# Substitutions in a nanobody against a TetR-type protein

The target is an HTH TetR-type domain-containing protein from Enterobacterales: MGLSELLTTAGVPKGSFYHYFRSKEAFGEAMLQRYFEHYDVEMQALFADNNSDARHQLLSYYAQAISYHCRSECHNSCLAVKLSAEVSDLSEPMRHALEIGSAQVIGRLQNAIERGIAEGSLAVAMSPATTAETLYALWLGASLRAKIRRSVAPLTSALESIELLLRPPQP

The starting binder is a 117-residue nanobody: EVQLVESGGGLVQPGRSLTLSCAASGSISSLSLMGWYRQAPGKQRELVAAIRGTSGAYADSVKGRFTISRDNAKNSIYLQMNSLRPEDTALYYCARSEDVLFGDKYWGQGTQVTVSS

Structure prediction before any mutation:
């Protein structure tokens, strides 16, 4: 991923870059930290809706991700997908930002699963922590497959699997 | 095409309050994620608050002081900013996302808030 693509993804004008950052790696780290901070607030807004249960919210989260892929003709994917393999070997500060940011996302998924269990809106066969990790990893792989195939089919299949992992409430 | 127009910025003393408004030219779905962002000189743009339907969420730096709200009849969202601090000084932008977490954002031109003694 080149500097221009990073700047476009982060919404930073190219002329501003060298006024604020010592290197491309320092900029990439800051961009990722900001990206995950924004993602975290947006996830809070998504899961704060007290008119729907946690299972519905989790499934809606993934269904909306599929809709985004369709409108982008499967060319766009989340920043975490684009960067995960590429930067992990190339930049320790960016690897660390991805590690912390992905753990925050997984933590939000885990909290939603725990709430669903407590309120009786879903059940899981694995621990909430393992389920959250599995959802994250599954979606990451499906997103990469969707990008490679230029097709939402891997994401549709992943959503079906998520529906099975997040069992409906038992009578 | 949706246009967003922010208003309500100004110069205020620390500890005081302001309400920012963002009017949209087109209908805002209750399922759209709307948000307020800010950018101080020398800093990256940061998300301050987001709302979907009636549920708001906040960055840690403003939690307890700022409240985001929505009025669908007026096609508007608001940011009530209480207990303002000098570090809240920034250009504040309204944004709309086509999807909650994944879509492109549409931005207004911003309204300046300056908090100074």
């Amino acid at each position: 991923m080149g500097l221009s693509e990073l700047l476009t993804t982060a919404g930073v004008p190219k002329g501003s870059f060298y006024h604020y950052f010592r290197s491309k790696e320092a900029f990439g780290e800051a961009m990722l930290q900001r990206y995950f901070e924004h993602y975290d607030v947006e996830m809070q807004a998504l899961f704060a809706d007290n008119n729907s249960d946690a299972r519905h919210q989790l499934l809606s989260y993934y269904a909306q991700a599929i809709s985004y892929h369709c409108r982008s003709e499967c060319h766009n994917s989340c920043l975490a997908v684009k960067l995960s393999a590429e930067v992990s070997d190339l930049s320790e500060p960016m690897r660390h930002a991805l590690e912390i940011g992905s753990a925050q996302v997984i933590g939000r998924l885990q909290n939603a699963i725990e709430r669903g269990i407590a309120e009786g809106s879903l059940a899981v066969a694995m621990s909430p922590a393992t389920t959250a990790e599995t959802l994250y990893a599954l979606w990451l792989g499906a997103s990469l497959r969707a990008k490679i195939r230029r097709s939402v089919a891997p994401l549709t299949s992943a959503l079906e699997s998520i529906e099975l992992l997040l069992r409906p409430p038992q009578p | 095409e949706v246009q967003l127009v922010e208003s309500g910025g100004g110069l205020v003393q620390p500890g005081r309050s302001l309400t920012l408004s963002c009017a949209a030219s087109g209908s805002i779905s209750s399922l759209s994620l709307m948000g307020w962002y800010r950018q101080a000189p020398g800093k990256q743009r940061e998300l301050v608050a987001a709302i979907r339907g009636t549920s708001g969420a906040y960055a840690d730096s403003v939690k307890g002081r700022f409240t985001i709200s929505r009025d669908n009849a007026k096609n508007s969202i608001y940011l009530q900013m209480n207990s303002l601090r000098p570090e809240d000084t920034a250009l504040y932008y309204c944004a709309r996302s086509e999807d909650v977490l994944f879509g492109d954002k549409y931005w207004g031109q911003g309204t300046q808030v300056t908090v100074s003694s």

The site is mostly helical. The nanobody's framework meets target R34, H38, V41 and E42, while CDR2 follows the stretch from V41 to D49. CDR3 lies against target Y39, Y61 and Y68 and forms salt bridges with E42 and R71.

Residues are numbered sequentially along each chain, not by an antibody scheme. All structures, and all verdicts on whether binding rises, falls or holds, are computed rather than measured. Each variant is made from the running best and compared with it.

## A59Y

A59 in CDR2 only grazes target V41. With tyrosine here, the nanobody is predicted to bind more weakly, so alanine stays. No reliable pose emerges, leaving crowding by the large ring as only a guess.

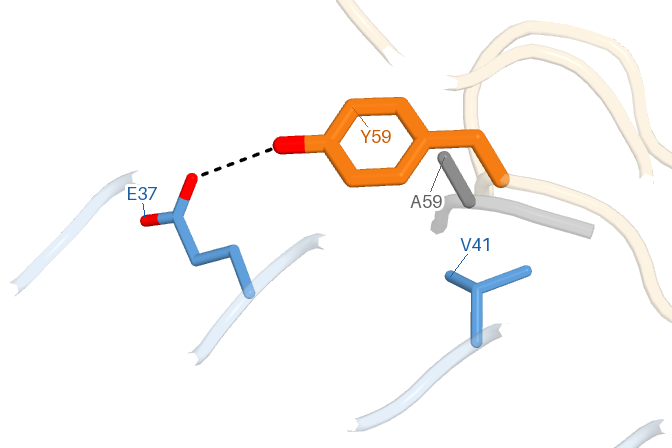
A59Y is shown with the old side chain in gray, the new one in orange, and target E37 and V41 in blue. These views use one predicted model apiece and draw its polar contacts as dashes; the text goes by what most predictions agree on, which may be fewer bonds.

## V100K

V100 in CDR3 rests against target L46 and Q64. The lysine variant is inferior by the score and is dropped. Its placement is uncertain, but a long, charged side chain may be a poor neighbor for the target's leucine.

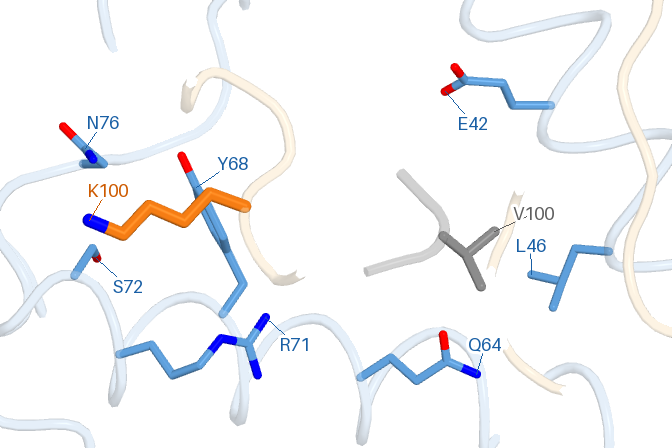
V100K is laid onto the earlier pose near target L46, Q64 and Y68.

## G103I

G103 in CDR3 brushes target Y68. Isoleucine is expected to reduce affinity, and glycine remains. The complex cannot be modelled with confidence; the loop may need glycine's small size or backbone freedom.

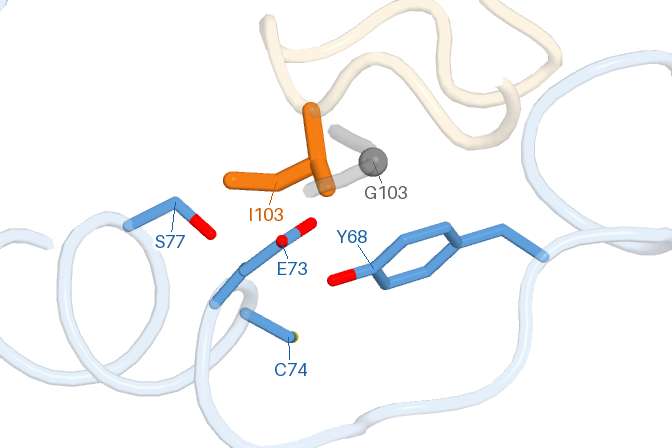
G103I appears with target Y68, E73, C74 and S77.

## A57M/D99Y

A57 in CDR2 lies against target V41, Q44 and A45, while D99 in CDR3 contacts target Y68 and pairs with R71. The variant is predicted to bind more weakly and is set aside. Without a dependable pose, added bulk at 57 and lost charge at 99 are both plausible causes.

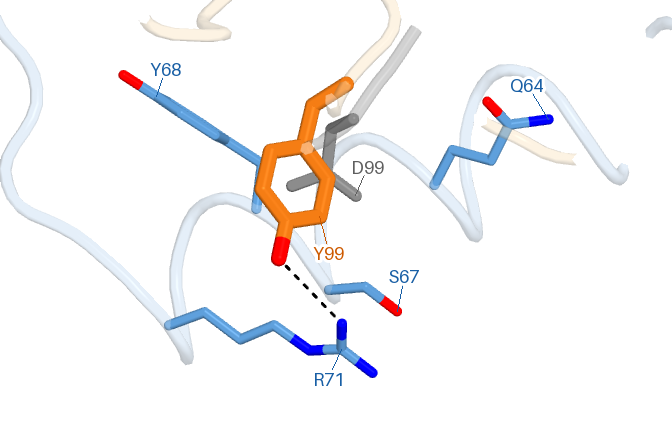
D99Y is shown beside target S67, Y68 and R71.

## V100A

This substitution shortens V100, which touches target L46 and Q64. The variant is far superior by the score and becomes the running best.

A100 still touches target L46, and its backbone now hydrogen-bonds to Q64. Binder F102 gains contact with target Q64 but loses its backbone hydrogen bond to Y68. Removing two methyl groups probably lets the loop settle more comfortably, which also fits the result with the larger lysine.

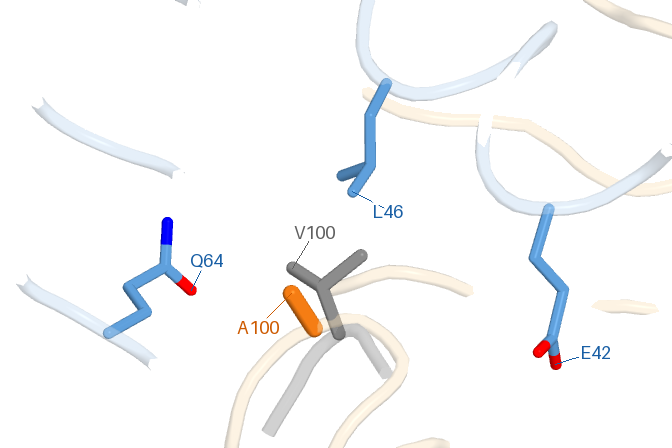
V100A is shown with target E42, L46 and Q64.

## D104E

D104 in CDR3 makes only glancing contact with target Y68. Glutamate leaves predicted affinity about the same and is not adopted. E104 finds no steady partner on the target, so its extra length seems to matter little.

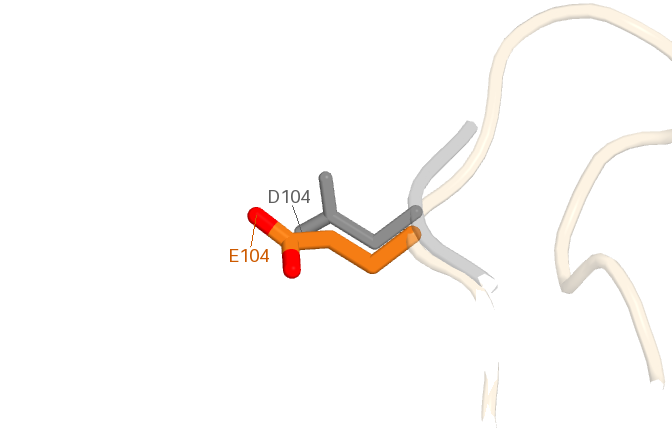
D104E is shown with no target residue near enough to draw.

## F102Y

F102 in CDR3 nestles among target Y61, Q64, A65 and Y68. Adding a hydroxyl is expected to reduce affinity, so phenylalanine stays.

Y102 keeps only target A65 and Y68. Its neighbors suffer too: D99 loses contact with target Y68, L101 with target M43, and A100 gives up its hydrogen bond to target Q64. Accommodating the polar tip may displace the loop.

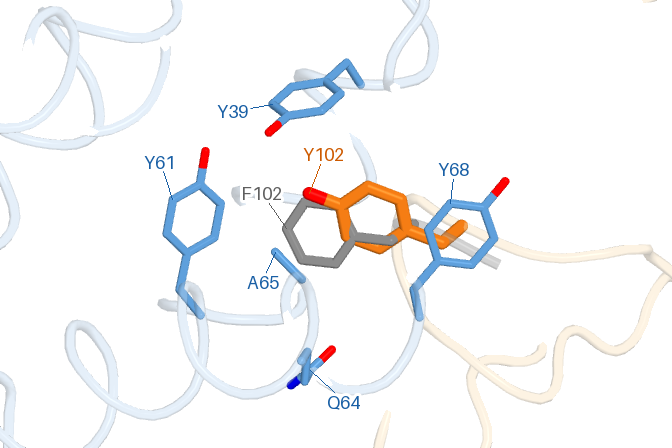
F102Y appears among target Y61, Q64, A65 and Y68.

## L33D/S55H

L33 in CDR1 leans on target E42, and S55 in CDR2 touches target A48 and hydrogen-bonds to its backbone. The variant is predicted to bind far more weakly and is discarded. No trustworthy pose results. Aspartate could repel target E42, or histidine could crowd the helix end, but their effects cannot be separated.

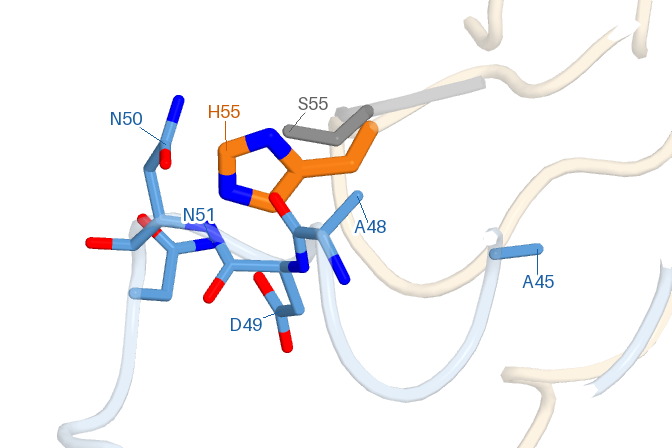
S55H is laid onto the earlier pose near target A48, D49 and N50.

## R52W/A57E

In CDR2, R52 contacts target L46, and A57 faces target V41, Q44 and A45. By the score this pair is far inferior, and neither substitution is kept. The binding geometry is unresolved, though a bulky indole or a carboxylate pressed against the helix could each be costly.

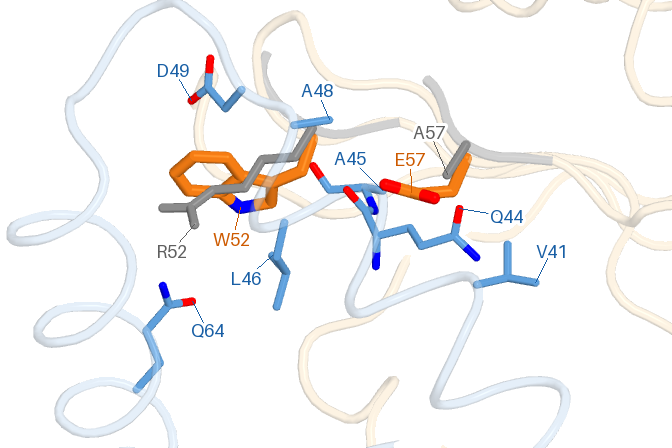
R52W/A57E is laid onto the earlier pose beside target V41, Q44, A45 and L46.

## D99A

D99 touches target Y68 and forms a salt bridge with R71. Alanine is expected to preserve affinity, and the running best keeps aspartate. A99 only skims target Q64 and R71, suggesting that the salt bridge brings little net benefit, as is common when water competes for the charges.

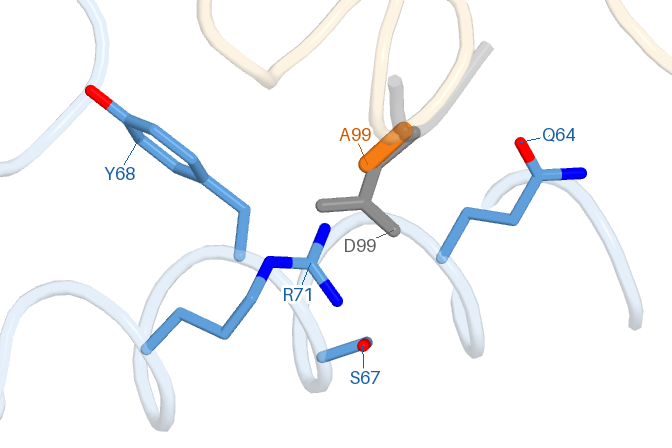
D99A is shown with target Q64, Y68 and R71.

## S55G/A57G

S55 hydrogen-bonds to the backbone of target A48, and A57 sits against target V41, Q44 and A45. With two glycines the nanobody is predicted to bind more tightly, and both join V100A in the running best.

The glycines hardly touch the target, but their neighbors gain hydrogen bonds: T54 to target D49 and the N50 backbone, and the Y58 backbone to target Q44. Binder Y37 and A100 each lose a hydrogen bond, and F102 loses contact with target Y61. A slimmer, more flexible CDR2 may follow the surface well enough to outweigh these losses.

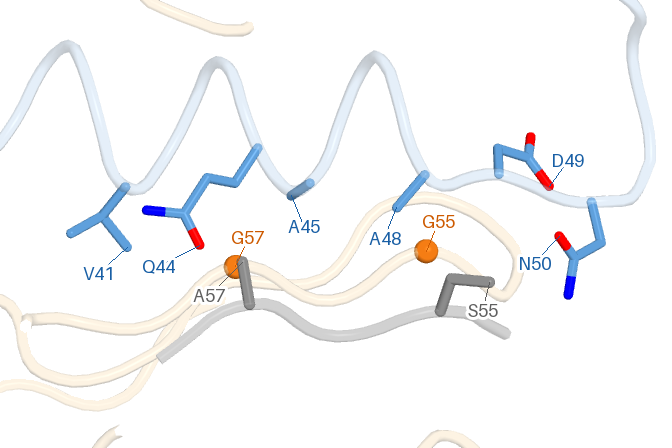
S55G/A57G appears along target V41, Q44, A45, A48 and D49.

## G57A/A100V

These substitutions restore two starting residues where G57 skims target V41, Q44 and A45 and A100 touches target L46. They are expected to reduce affinity greatly and are rejected.

A57 presses on the helix again, and binder Y58 and L101 lose backbone hydrogen bonds to target Q44 and E42, respectively. V100 now meets target A65 and Y68. Extra bulk seems to disturb both loops, consistent with the earlier gain from V100A alone.

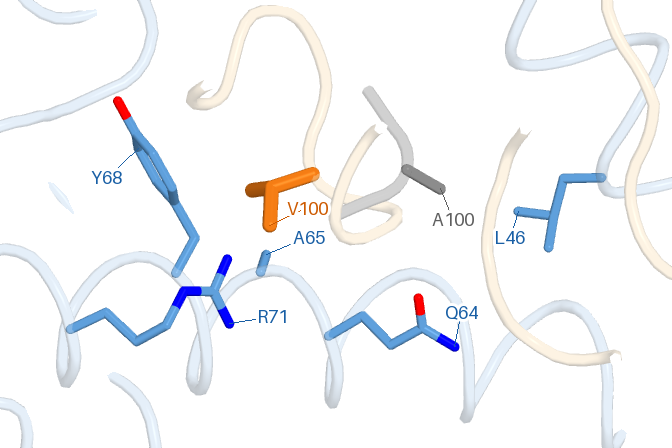
A100V is shown with target L46, Q64, A65 and Y68.

## G56I/L101P

G56 in CDR2 grazes target Q44, A45 and A48. L101 in CDR3 contacts target Y39, E42, M43, L46 and Y61, with a backbone hydrogen bond to E42. The variant is superior by the score, and both substitutions enter the running best.

I56 still makes little contact. P101 keeps target Y39, E42 and Y61, although proline cannot donate a backbone hydrogen bond. Binder L33, Y37 and Q44 gain contacts with target L46, H38 and R34, respectively, while A100 leaves target L46. Proline may stiffen CDR3 in a useful shape, but neither substitution is tested alone.

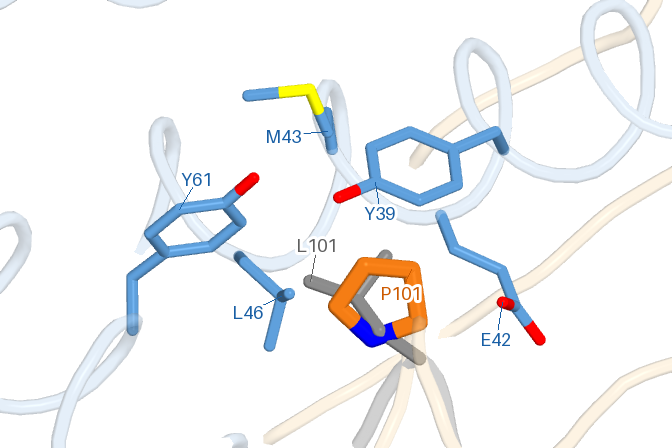
L101P appears among target Y39, E42, M43, L46 and Y61.

## R52N/Y58I

R52 rests on target L46, and the Y58 backbone hydrogen-bonds to target Q44. Predicted binding is essentially unchanged, so the running best stands. N52 touches target A45 and L46, and binder S97 gains a hydrogen bond to target E42. I58 retains the backbone bond, which may explain why its side chain can change.

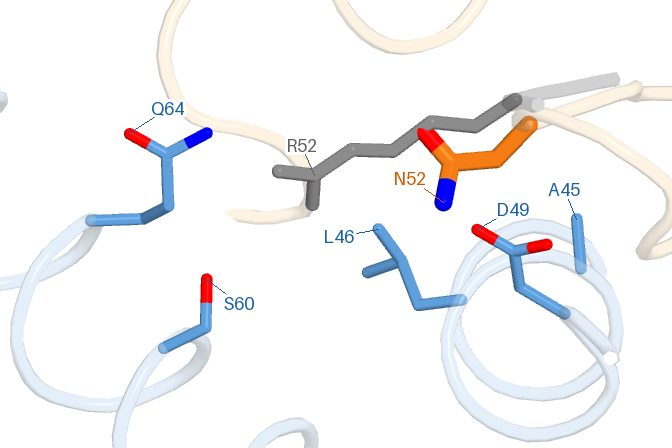
R52N is shown near target A45, L46 and D49.

## G55N/D99L

G55 lies lightly against target A45, A48 and D49. D99 contacts target S67 and Y68, hydrogen-bonding to S67 and pairing with R71. The variant is predicted to bind more weakly and is not kept.

N55 hydrogen-bonds to target N50, N51 and the A45 backbone, but binder T54 loses its bonds to target D49, and L33 leaves target L46. L99 touches the same neighbors as aspartate, without the polar bonds. Since D99A was tolerated earlier, position 55 is the likelier cause, though this is unproven.

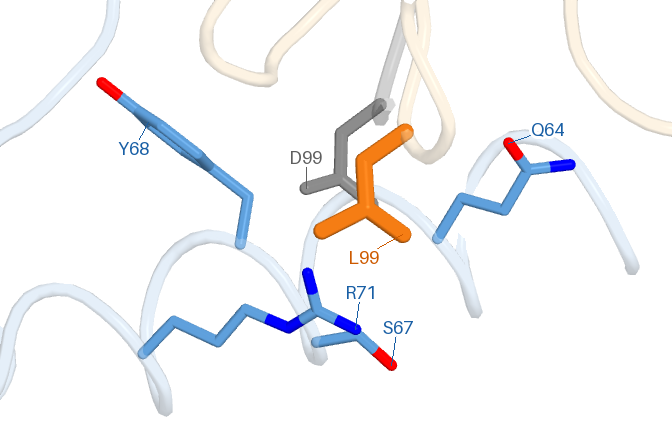
D99L appears beside target S67, Y68 and R71.

## G55E/Y58D

G55 skims target A45, A48 and D49, while Y58 holds target Q44 through its backbone. The pair is far inferior by the score and is dropped.

D58 keeps that bond and E55 hydrogen-bonds to target N50, but the pose shifts and binder T54 loses its bonds to target D49 and N50. Bulk at 55, or added negative charge near target D49, may push the loop out of place.

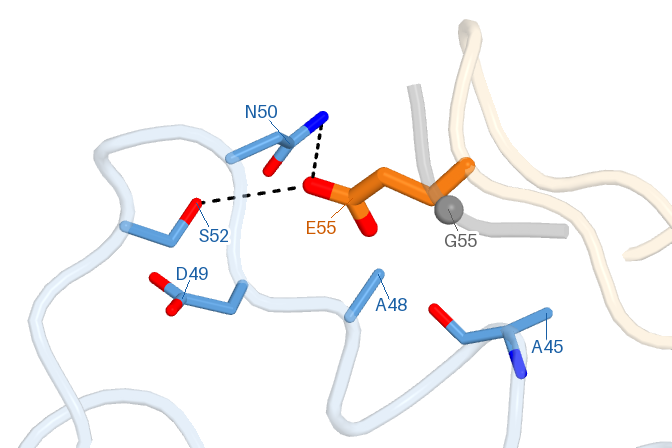
G55E is shown with target A45, A48, D49 and N50.

## F102W

In the running best, F102 contacts target Y61, Q64, A65 and Y68. Tryptophan is comparable by the score, and phenylalanine is retained. W102 keeps these partners and adds a hydrogen bond to target Y39, while binder P101 loses target Y61. The gain and loss may cancel.

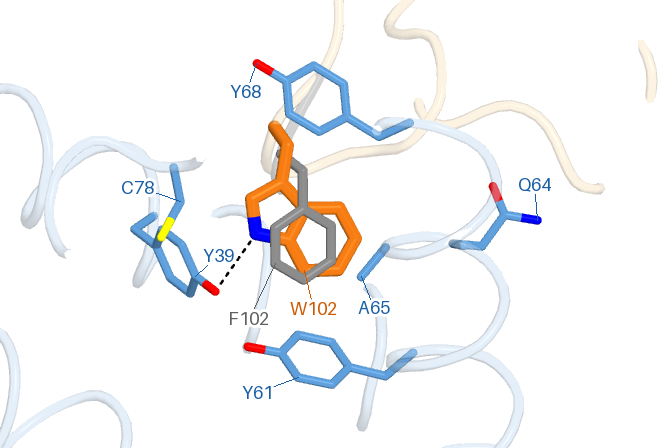
F102W appears among target Y39, Y61, Q64, A65 and Y68.

## R52Y/F102M

R52 touches target L46, and F102 lies among target Y61, Q64, A65 and Y68. Together these substitutions are expected to reduce affinity sharply, and neither is carried forward. The complex has no convincing pose. Losing the flat ring at 102 and adding one at 52 are both possible causes.

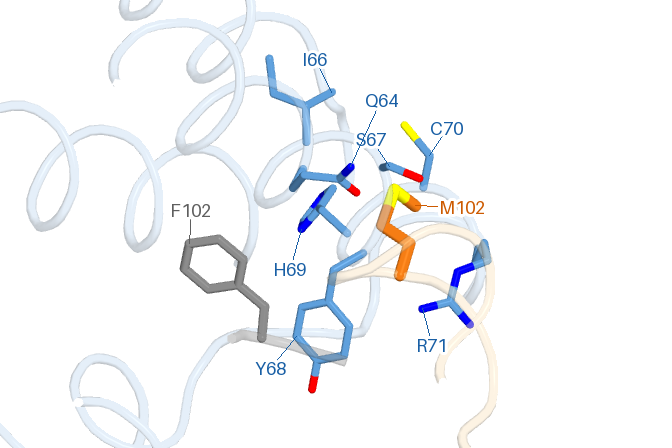
F102M is laid onto the earlier pose near target Q64, S67 and Y68.

## The overall best: S55G/G56I/A57G/V100A/L101P

The overall best has this sequence: EVQLVESGGGLVQPGRSLTLSCAASGSISSLSLMGWYRQAPGKQRELVAAIRGTGIGYADSVKGRFTISRDNAKNSIYLQMNSLRPEDTALYYCARSEDAPFGDKYWGQGTQVTVSS

It is predicted to bind far more tightly than the starting nanobody, and its interface is modelled with confidence.

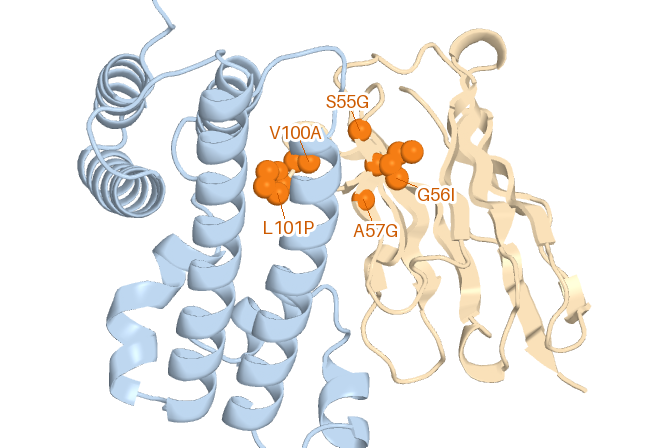
The whole complex shows the target in pale blue and the binder in pale orange, with side chains that differ from the start as orange spheres.

## What this target wants from a binder

The predictions favor a broad interface. Binder framework residues Y37 and Q44 to L47 hold the helix around target R34 and H38, L33 and R52 cover target L46, and K105 pairs with target E42. Binder E98 and D99 pair with target R71, although the charge at 99 appears dispensable.

In CDR3, the predictions favor a small alanine at 100, glycine at 103, and phenylalanine or tryptophan at 102 against target Y61 and Y68. Proline at 101 is favored together with isoleucine at 56. In CDR2, glycines at 55 and 57 appear to let T54 and the Y58 backbone hydrogen-bond to the target.

The predictions disfavor larger residues at binder positions 59, 100 and 103, tyrosine at 102, and the tested pairs that enlarge 55 or 57 or put an aromatic ring at 52. On this surface, making room for neighboring residues tends to fare better than adding side-chain contacts.